Side-chain preferences of a nanobody against a DUF2849 domain-containing protein

The site on this DUF2849 domain-containing protein poses a mixed chemical problem. An alanine-rich helix offers little more than methyl groups between a glutamate and an arginine, while neighbouring loops present aromatic rings and polar backbone. A binder has to cover the nonpolar surface without leaving polar groups buried and unpaired.

Target sequence: MVEKVLTANRLADGISVWLDASGNWVESLQDAFVARHAEAVAALEATGKRSFDENKVVDVNVIDVEEVDGTLRPLRMRERIRAEGPSIPYAPGYSGLAGPKNVAA

Starting nanobody (VHH) sequence: QVQLVETGGGLVQPGGSLRLSCTASGFTSVMYFMNWVRQAPGKGLEWLSLIITIGDYTSYADSVKGRFTISRDNAKNTLYLQMNSLQPDDTAVYFCARSPLDVPPDDPELFEHWGQGTQVTVSS

Predicted structure:
Amino acid sequence: MVEKVLTANRLADGISVWLDASGNWVESLQDAFVARHAEAVAALEATGKRSFDENKVVDVNVIDVEEVDGTLRPLRMRERIRAEGPSIPYAPGYSGLAGPKNVAA
Amino acid sequence: QVQLVETGGGLVQPGGSLRLSCTASGFTSVMYFMNWVRQAPGKGLEWLSLIITIGDYTSYADSVKGRFTISRDNAKNTLYLQMNSLQPDDTAVYFCARSPLDVPPDDPELFEHWGQGTQVTVSS
């Protein structure tokens, strides 16, 4: 079965997000819950619909991913760009939005 | 801490109906499945049905499809199993159980939180 994750854009700030196993929308694909069976995929679809209906996110999609050496990678190029590319506002020293994109671990 | 308590079991004649309830406490907004599982005398665990805690997805084992209906009242944190057209081979202890989304339903030994079970006996 193709591995799937749930992605969306957070309504409050437009940031690309992925759903983790605790039901939180996170900013790294690498922390996403990966559905590997039909009931888990259906759960992702239901959770996405609820989050959209509650005005938490927009542009909800279940996307295909693969695991390459322990790293999740979307199959579609559009989704790879969303997961790997910098998002606005990425600027050194800018502090007008939540959390800088280059925060060290 | 999650606690699950089943009620509604009992003795019923063949063709009869029962509704089981499972009240959850310690619930969080974390995604999980709520399941019904049964164990007939001298048999292993048989998964019957699940429902997602968010939304309206449900799934059923073939053995109960069309006769049993799972539902949930989120305001009361209560899970239900409506059982119709009961037959003697439905006699079992019925459990509710919570499972993580990454545990498939065909492996109920991996479910993490279980109720105590409620006896259902179908006998003429």

Residues are numbered sequentially along each chain, not by an antibody scheme. Both the structures and the binding outcomes drawn from them are computed, not measured. Each variant is made from and compared with the incumbent, the best design so far, which is initially the starting nanobody.

Variant 1. Ile52→Thr changes a CDR2 residue that rests against Ala43 in the target helix. With this mutation, the binder is predicted to end up binding about as well as before, and the incumbent stays. Threonine still meets target Ala43, which suggests that a smaller branched side chain is enough to maintain this contact.

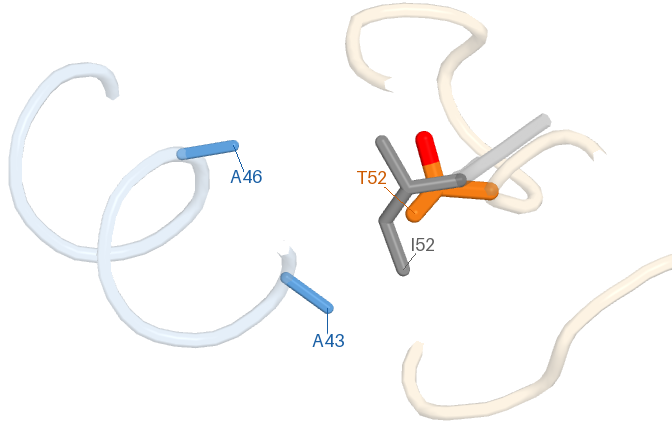
Ile52→Thr, with the old side chain in gray, the new one in orange, and target Ala43 and Ala46 in blue. Throughout, dashed lines are the polar contacts of just the one model drawn; the text goes by what most predictions agree on, which may be fewer bonds.

Variant 2. Ser59→Tyr enlarges a CDR2 residue that only grazes target Glu39. According to the prediction, the mutation makes the binder worse at holding the target, and it is not kept. The variant has no reliable modelled placement, so its contacts are unknown. The ring may be hard to accommodate where the small serine fits.

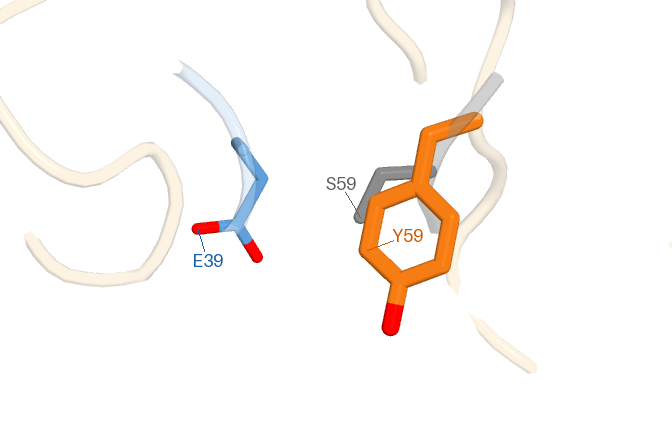
Ser59→Tyr beside target Glu39.

Variant 3. Met31→Thr shortens a CDR1 side chain lying against target Gly23. In short, weaker binding is expected, and methionine stays. The complex is too uncertain to interpret in detail, but a short, branched threonine plausibly cannot reach the surface that the long, flexible methionine covers.

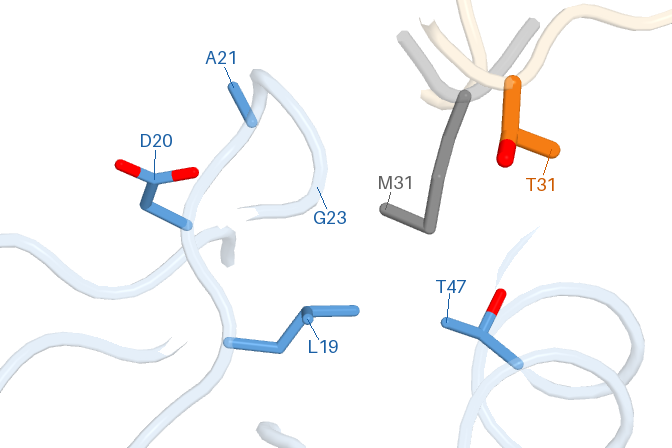
Met31→Thr with target Leu19, Asp20, Ala21, Gly23 and Thr47.

Variant 4. Asp102→Pro alters a CDR3 residue in marginal contact with target His37. For this variant, the interface is predicted to bind far worse, and the incumbent stands. No dependable binding geometry emerges. Proline restricts the backbone and removes its amide hydrogen, so it may distort CDR3 next to binder Leu101, whose backbone hydrogen-bonds to target His37.

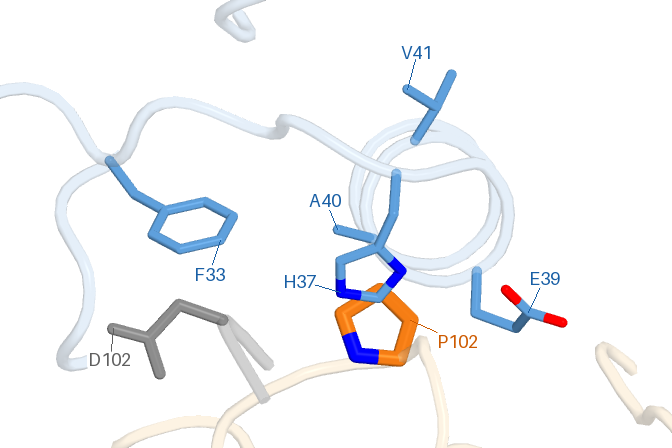
Asp102→Pro laid onto the incumbent's pose, with target Phe33, His37, Glu39, Ala40 and Val41.

Variant 5. Val30→Gly removes a CDR1 side chain at a position that brushes Ala21 and Ser22 in a target loop. The takeaway is that predicted binding improves, and this variant becomes the incumbent. Glycine keeps the same faint contacts, so they do not explain the gain. Its greater backbone freedom may let CDR1 settle more comfortably against the target.

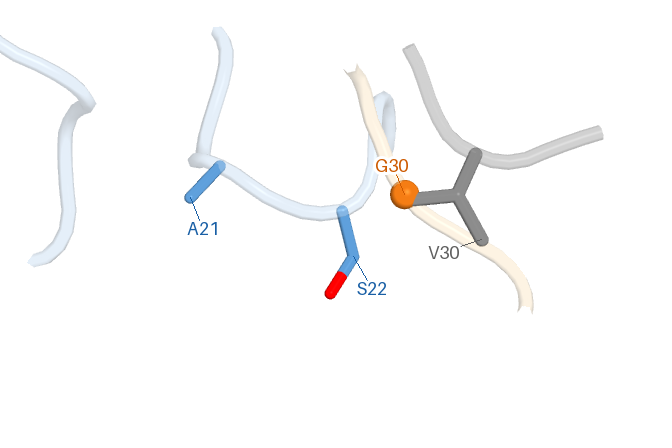
Val30→Gly near target Ala21 and Ser22.

Variant 6. Ser59→Tyr, now on the Gly30 background, again replaces the CDR2 serine at the edge of target Glu39. As for this mutation, the modelled binder ends up binding worse, and serine is retained. Tyrosine makes fuller contact with Glu39, but binder Arg72 now lies close to target Arg50. The bulky ring may shift the binder enough to bring these like charges together.

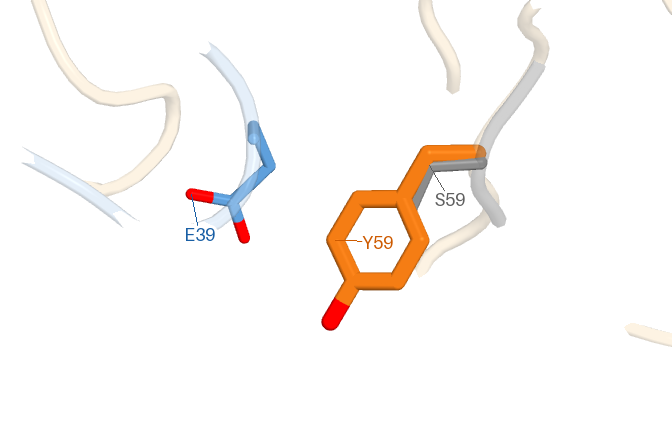
Ser59→Tyr shown with target Glu39.

Variant 7. Asp102→Gly deletes a CDR3 carboxylate at a position that lightly touches target Phe33 and His37. The prediction leaves the binder no better or worse at holding the target, so the incumbent is unchanged. Glycine skims the same residues, implying that the aspartate side chain brings little net benefit.

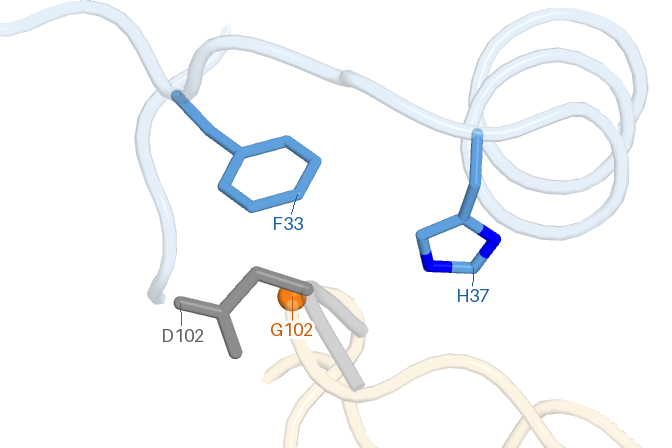
Asp102→Gly beside target Phe33 and His37.

Variant 8. Asp102→Ile puts a branched hydrocarbon in place of the same aspartate, with its slight contacts to target Phe33 and His37. Put briefly, no change in binding is expected, and the mutation is not carried forward. Isoleucine also reaches target Arg36, but all its contacts are glancing. Nonpolar bulk alone appears to gain little against this loop.

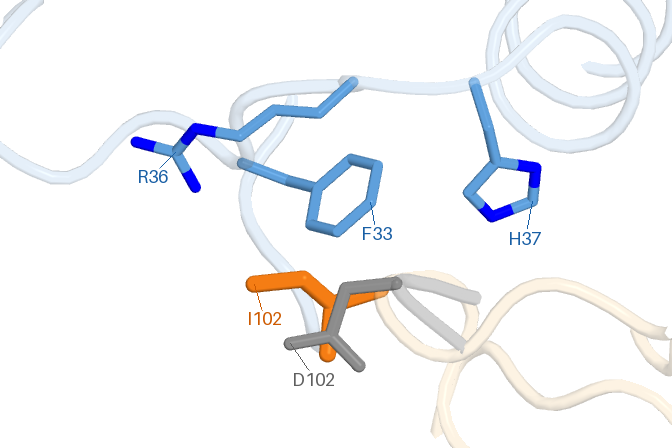
Asp102→Ile with target Phe33, Arg36 and His37.

Variant 9. Pro104→Tyr replaces a CDR3 proline seated against target His37. For this variant, the computed interface binds worse, and proline stays. Tyrosine also lies against His37, so the contacts alone do not account for the decline. Proline may help by holding CDR3 in shape, a role that a larger ring on a freer backbone would not fill.

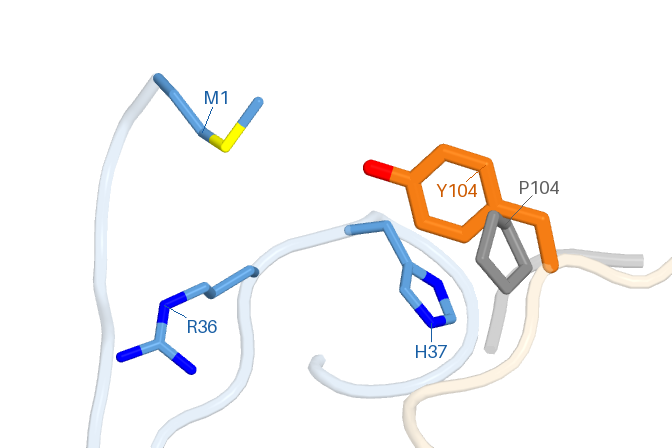
Pro104→Tyr with target Met1, Arg36 and His37.

Variant 10. Leu101→Met changes a CDR3 residue that contacts target Phe33 and Ala43 and hydrogen-bonds through its backbone to target His37. The upshot is that predicted binding holds steady, and leucine remains. Methionine preserves the Phe33 contact and the hydrogen bond while trading Ala43 for target Ala40, apparently an even exchange of nonpolar surface.

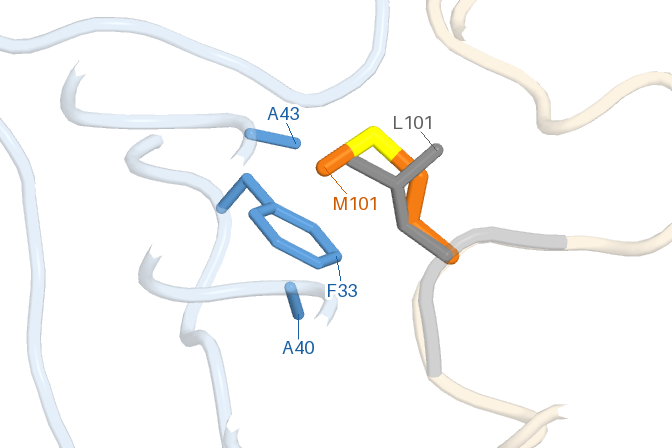
Leu101→Met among target Phe33, Ala40 and Ala43.

Variant 11. Asp102→Asn substitutes a neutral amide for the CDR3 carboxylate that sits loosely by target Phe33 and His37. With this mutation, the binder is predicted to end up binding better, and Asn102 joins Gly30 in the incumbent. Asparagine fits against target Phe33 and Arg36 and hydrogen-bonds to the backbone of target Val34 and Arg36. Unlike aspartate, its side chain can donate hydrogen bonds, so a small, uncharged polar group probably suits this loop. Losing the charge seems insufficient by itself, since glycine and isoleucine bring no gain.

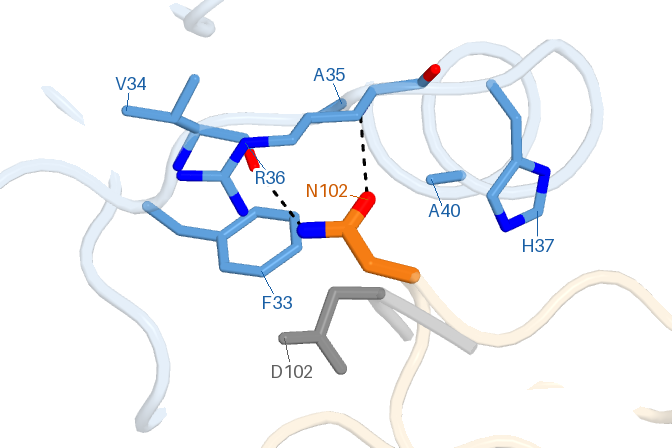
Asp102→Asn with target Phe33, Val34, Ala35, Arg36, His37 and Ala40.

Variant 12. Leu101→Glu introduces a charge where the CDR3 leucine meets target Phe33 and Ala43 and makes its backbone bond to His37. According to the prediction, the binder becomes far worse at holding the target, and the mutation is dropped. The variant cannot be placed with confidence. A likely cause is the cost of stripping water from a carboxylate to set it against a nonpolar patch.

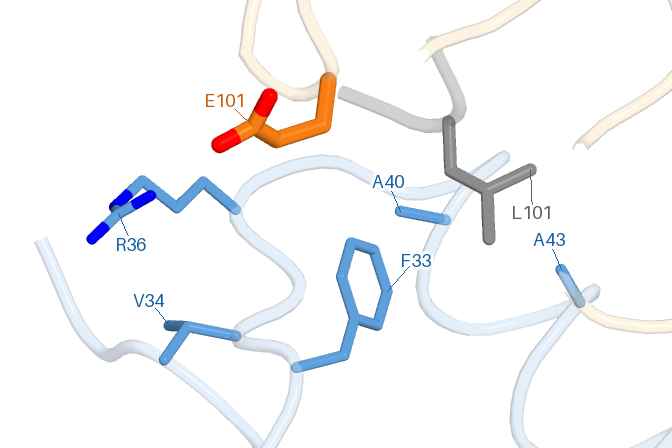
Leu101→Glu with target Phe33, Val34, Arg36, Ala40 and Ala43.

Variant 13. Pro104→Tyr, this time with Asn102 nearby, replaces the CDR3 proline that leans on target His37. In brief, worse binding is expected, and the incumbent is retained. The His37 contact again survives and offers no explanation. The same result on both backgrounds supports the inference that proline matters for the shape of the loop.

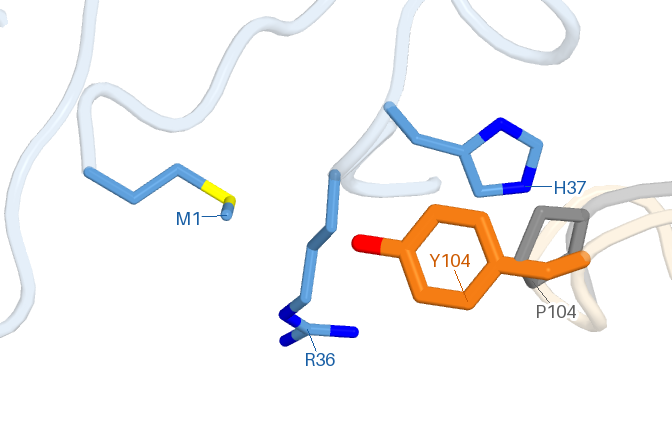
Pro104→Tyr near target Met1, Arg36 and His37.

Variant 14. Ile52→Phe places an aromatic ring at the CDR2 position touching target Ala43. For this variant, the modelled interface binds better, and Phe52 enters the incumbent alongside Gly30 and Asn102. The ring spans target Ala43 and Ala46, about one helical turn apart, and the backbone of binder Ile54 gains a hydrogen bond to target Arg50. Small alanines leave room for a broad side chain, and the wider coverage may explain why phenylalanine helps where threonine makes no difference.

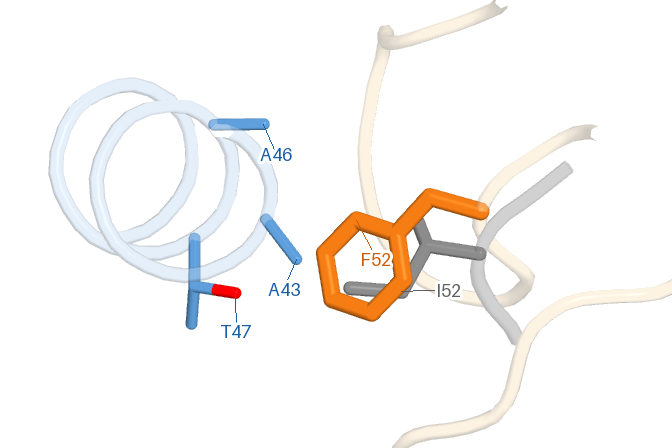
Ile52→Phe beside target Ala43, Ala46 and Thr47.

Variant 15. Pro105→Val exchanges a CDR3 proline that presses on target Glu39. Overall, computed binding holds steady, and the incumbent keeps proline. Valine only brushes Glu39. Meanwhile, binder Leu101 gains contact with target Ala40, and the backbone hydrogen bond to target His37 passes from binder Leu101 to Asn102. The loop seems to compensate through a small rearrangement.

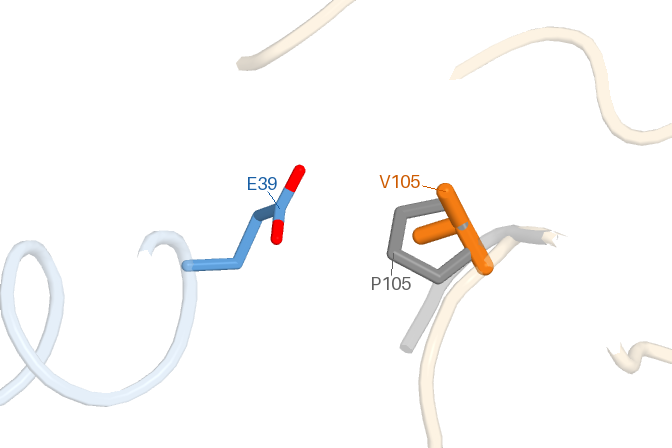
Pro105→Val beside target Glu39.

Variant 16. Asn102→Ser shortens the CDR3 residue that lies against target Phe33 and Arg36 and bonds to the backbone of Val34 and Arg36. As for this mutation, the binder is expected to bind about as well as before, and asparagine stays. Serine merely grazes target Phe33 and His37, and binder Tyr57 and Ser59 also lose their hydrogen bonds to target Glu39. The contacts do not explain why these losses are tolerated. Being small, neutral and polar may matter more here than asparagine's particular bonds.

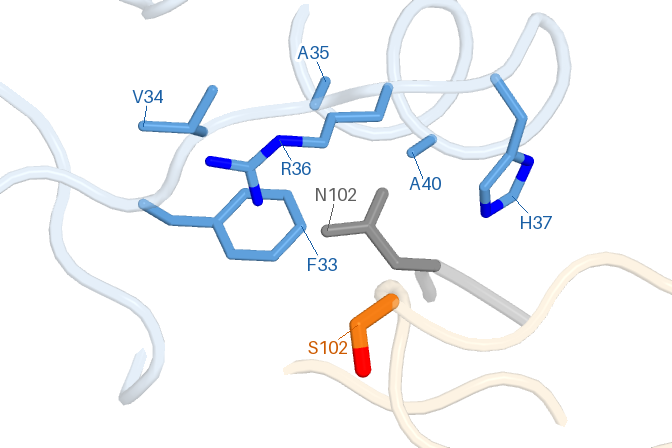
Asn102→Ser with target Phe33, Val34, Ala35, Arg36, His37 and Ala40.

Variant 17. Leu101→Ile moves the branch point of the CDR3 residue that covers target Phe33 and Ala43 and bonds through its backbone to His37. By the prediction, the binder holds the target no better or worse, so the incumbent stands. Isoleucine keeps those interactions and adds target Ala40. Elsewhere, binder Met31 reaches target Leu44 and the binder's Asn102 backbone bonds to His37, while binder Leu50 loses contact with target Glu39. These shifts appear to balance.

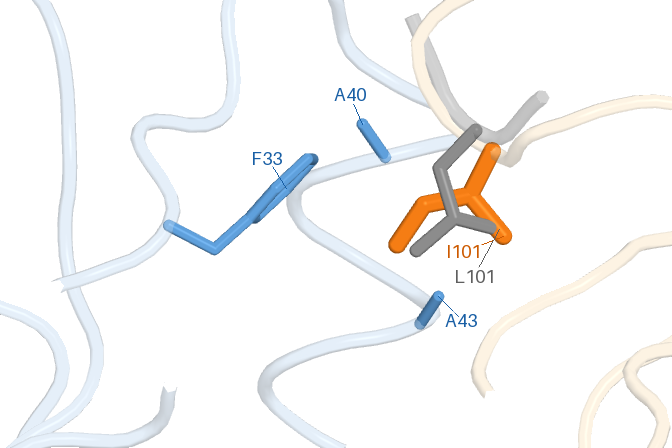
Leu101→Ile among target Phe33, Ala40 and Ala43.

Variant 18. Leu101→Tyr brings a phenol ring to the same CDR3 position, where leucine engages target Phe33, Ala43 and His37. In short, far worse binding is predicted, and leucine is retained. Tyrosine keeps target Phe33 and the backbone bond to His37 but leaves Ala43 for Val34. Binder Phe52 loses target Ala46, and binder Asn102 loses both its contact with target Phe33 and its bond to Val34. New interactions do not compensate: a bond between the backbones of binder Met31 and target Ala21, contact between binder Phe33 and target Ala40, and a salt bridge from binder Asp56 to target Arg50. The ring is probably too large for this patch and displaces its neighbours.

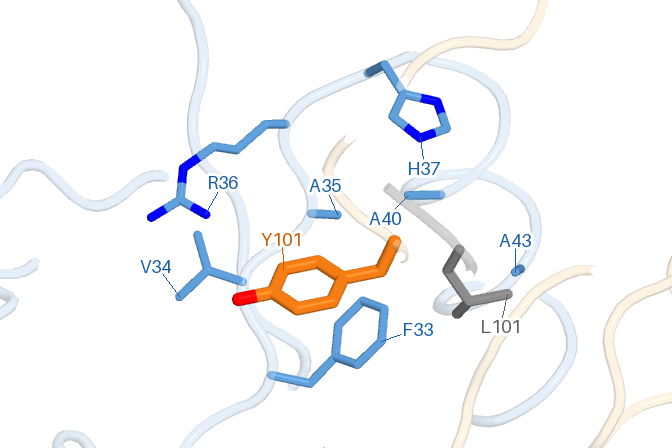
Leu101→Tyr with target Phe33, Val34, Arg36, His37, Ala40 and Ala43.

Variant 19. Ile54→Leu swaps isomers at the CDR2 position whose backbone hydrogen-bonds to target Arg50. For this variant, the interface is predicted to bind no differently, and isoleucine stays. Leucine retains the bond, presumably because a main-chain interaction is insensitive to so modest a side-chain change.

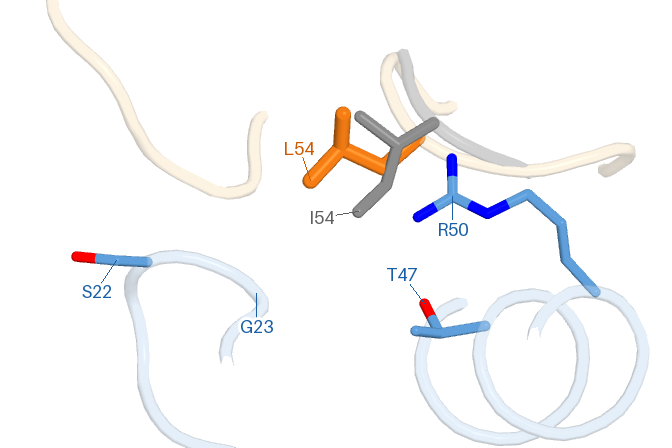
Ile54→Leu with target Ser22, Gly23, Thr47 and Arg50.

The highest-ranked design in the series is variant 14, which carries Val30→Gly, Ile52→Phe and Asp102→Asn. It is predicted to bind far better than the starting nanobody, and its interface is modelled with confidence.

Final sequence: QVQLVETGGGLVQPGGSLRLSCTASGFTSGMYFMNWVRQAPGKGLEWLSLIFTIGDYTSYADSVKGRFTISRDNAKNTLYLQMNSLQPDDTAVYFCARSPLNVPPDDPELFEHWGQGTQVTVSS

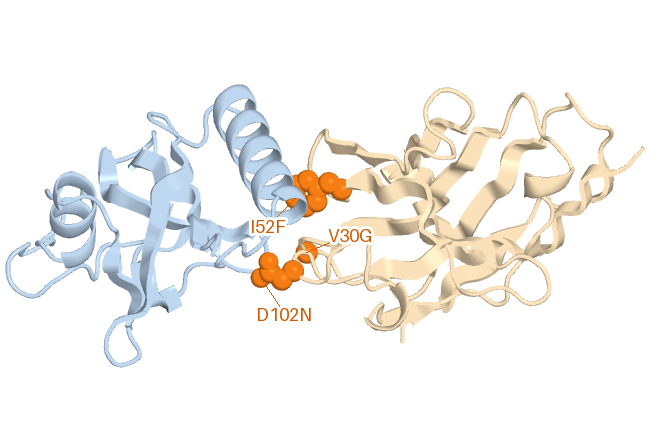
The final complex, with the target in pale blue, the binder in pale orange, and side chains that differ from the start as orange spheres.

Against this target, the predictions favor nonpolar side chains sized to the surface they cover. Binder position 101 needs a medium, nonaromatic side chain between target Phe33 and the helix, with leucine, isoleucine and methionine serving about equally. Position 52 does best with phenylalanine across target Ala43 and Ala46, while binder Phe33 also covers Ala43. In CDR1, the long Met31 is preferred over threonine against target Leu19, Ala21, Gly23 and Phe33, and glycine is preferred over valine at position 30.

Along the target loop from Phe33 to His37, the predictions favor a small, neutral, polar residue at binder position 102, either asparagine or serine, together with proline at 104. Target Glu39 is met by the hydroxyl-bearing binder residues Tyr57 and Ser59, although their hydrogen bonds appear dispensable. Binder positions 54 and 105 tolerate leucine and valine, respectively. The changes to avoid are, above all, glutamate or tyrosine at 101 and proline at 102, followed by tyrosine at 59 or 104 and threonine at 31.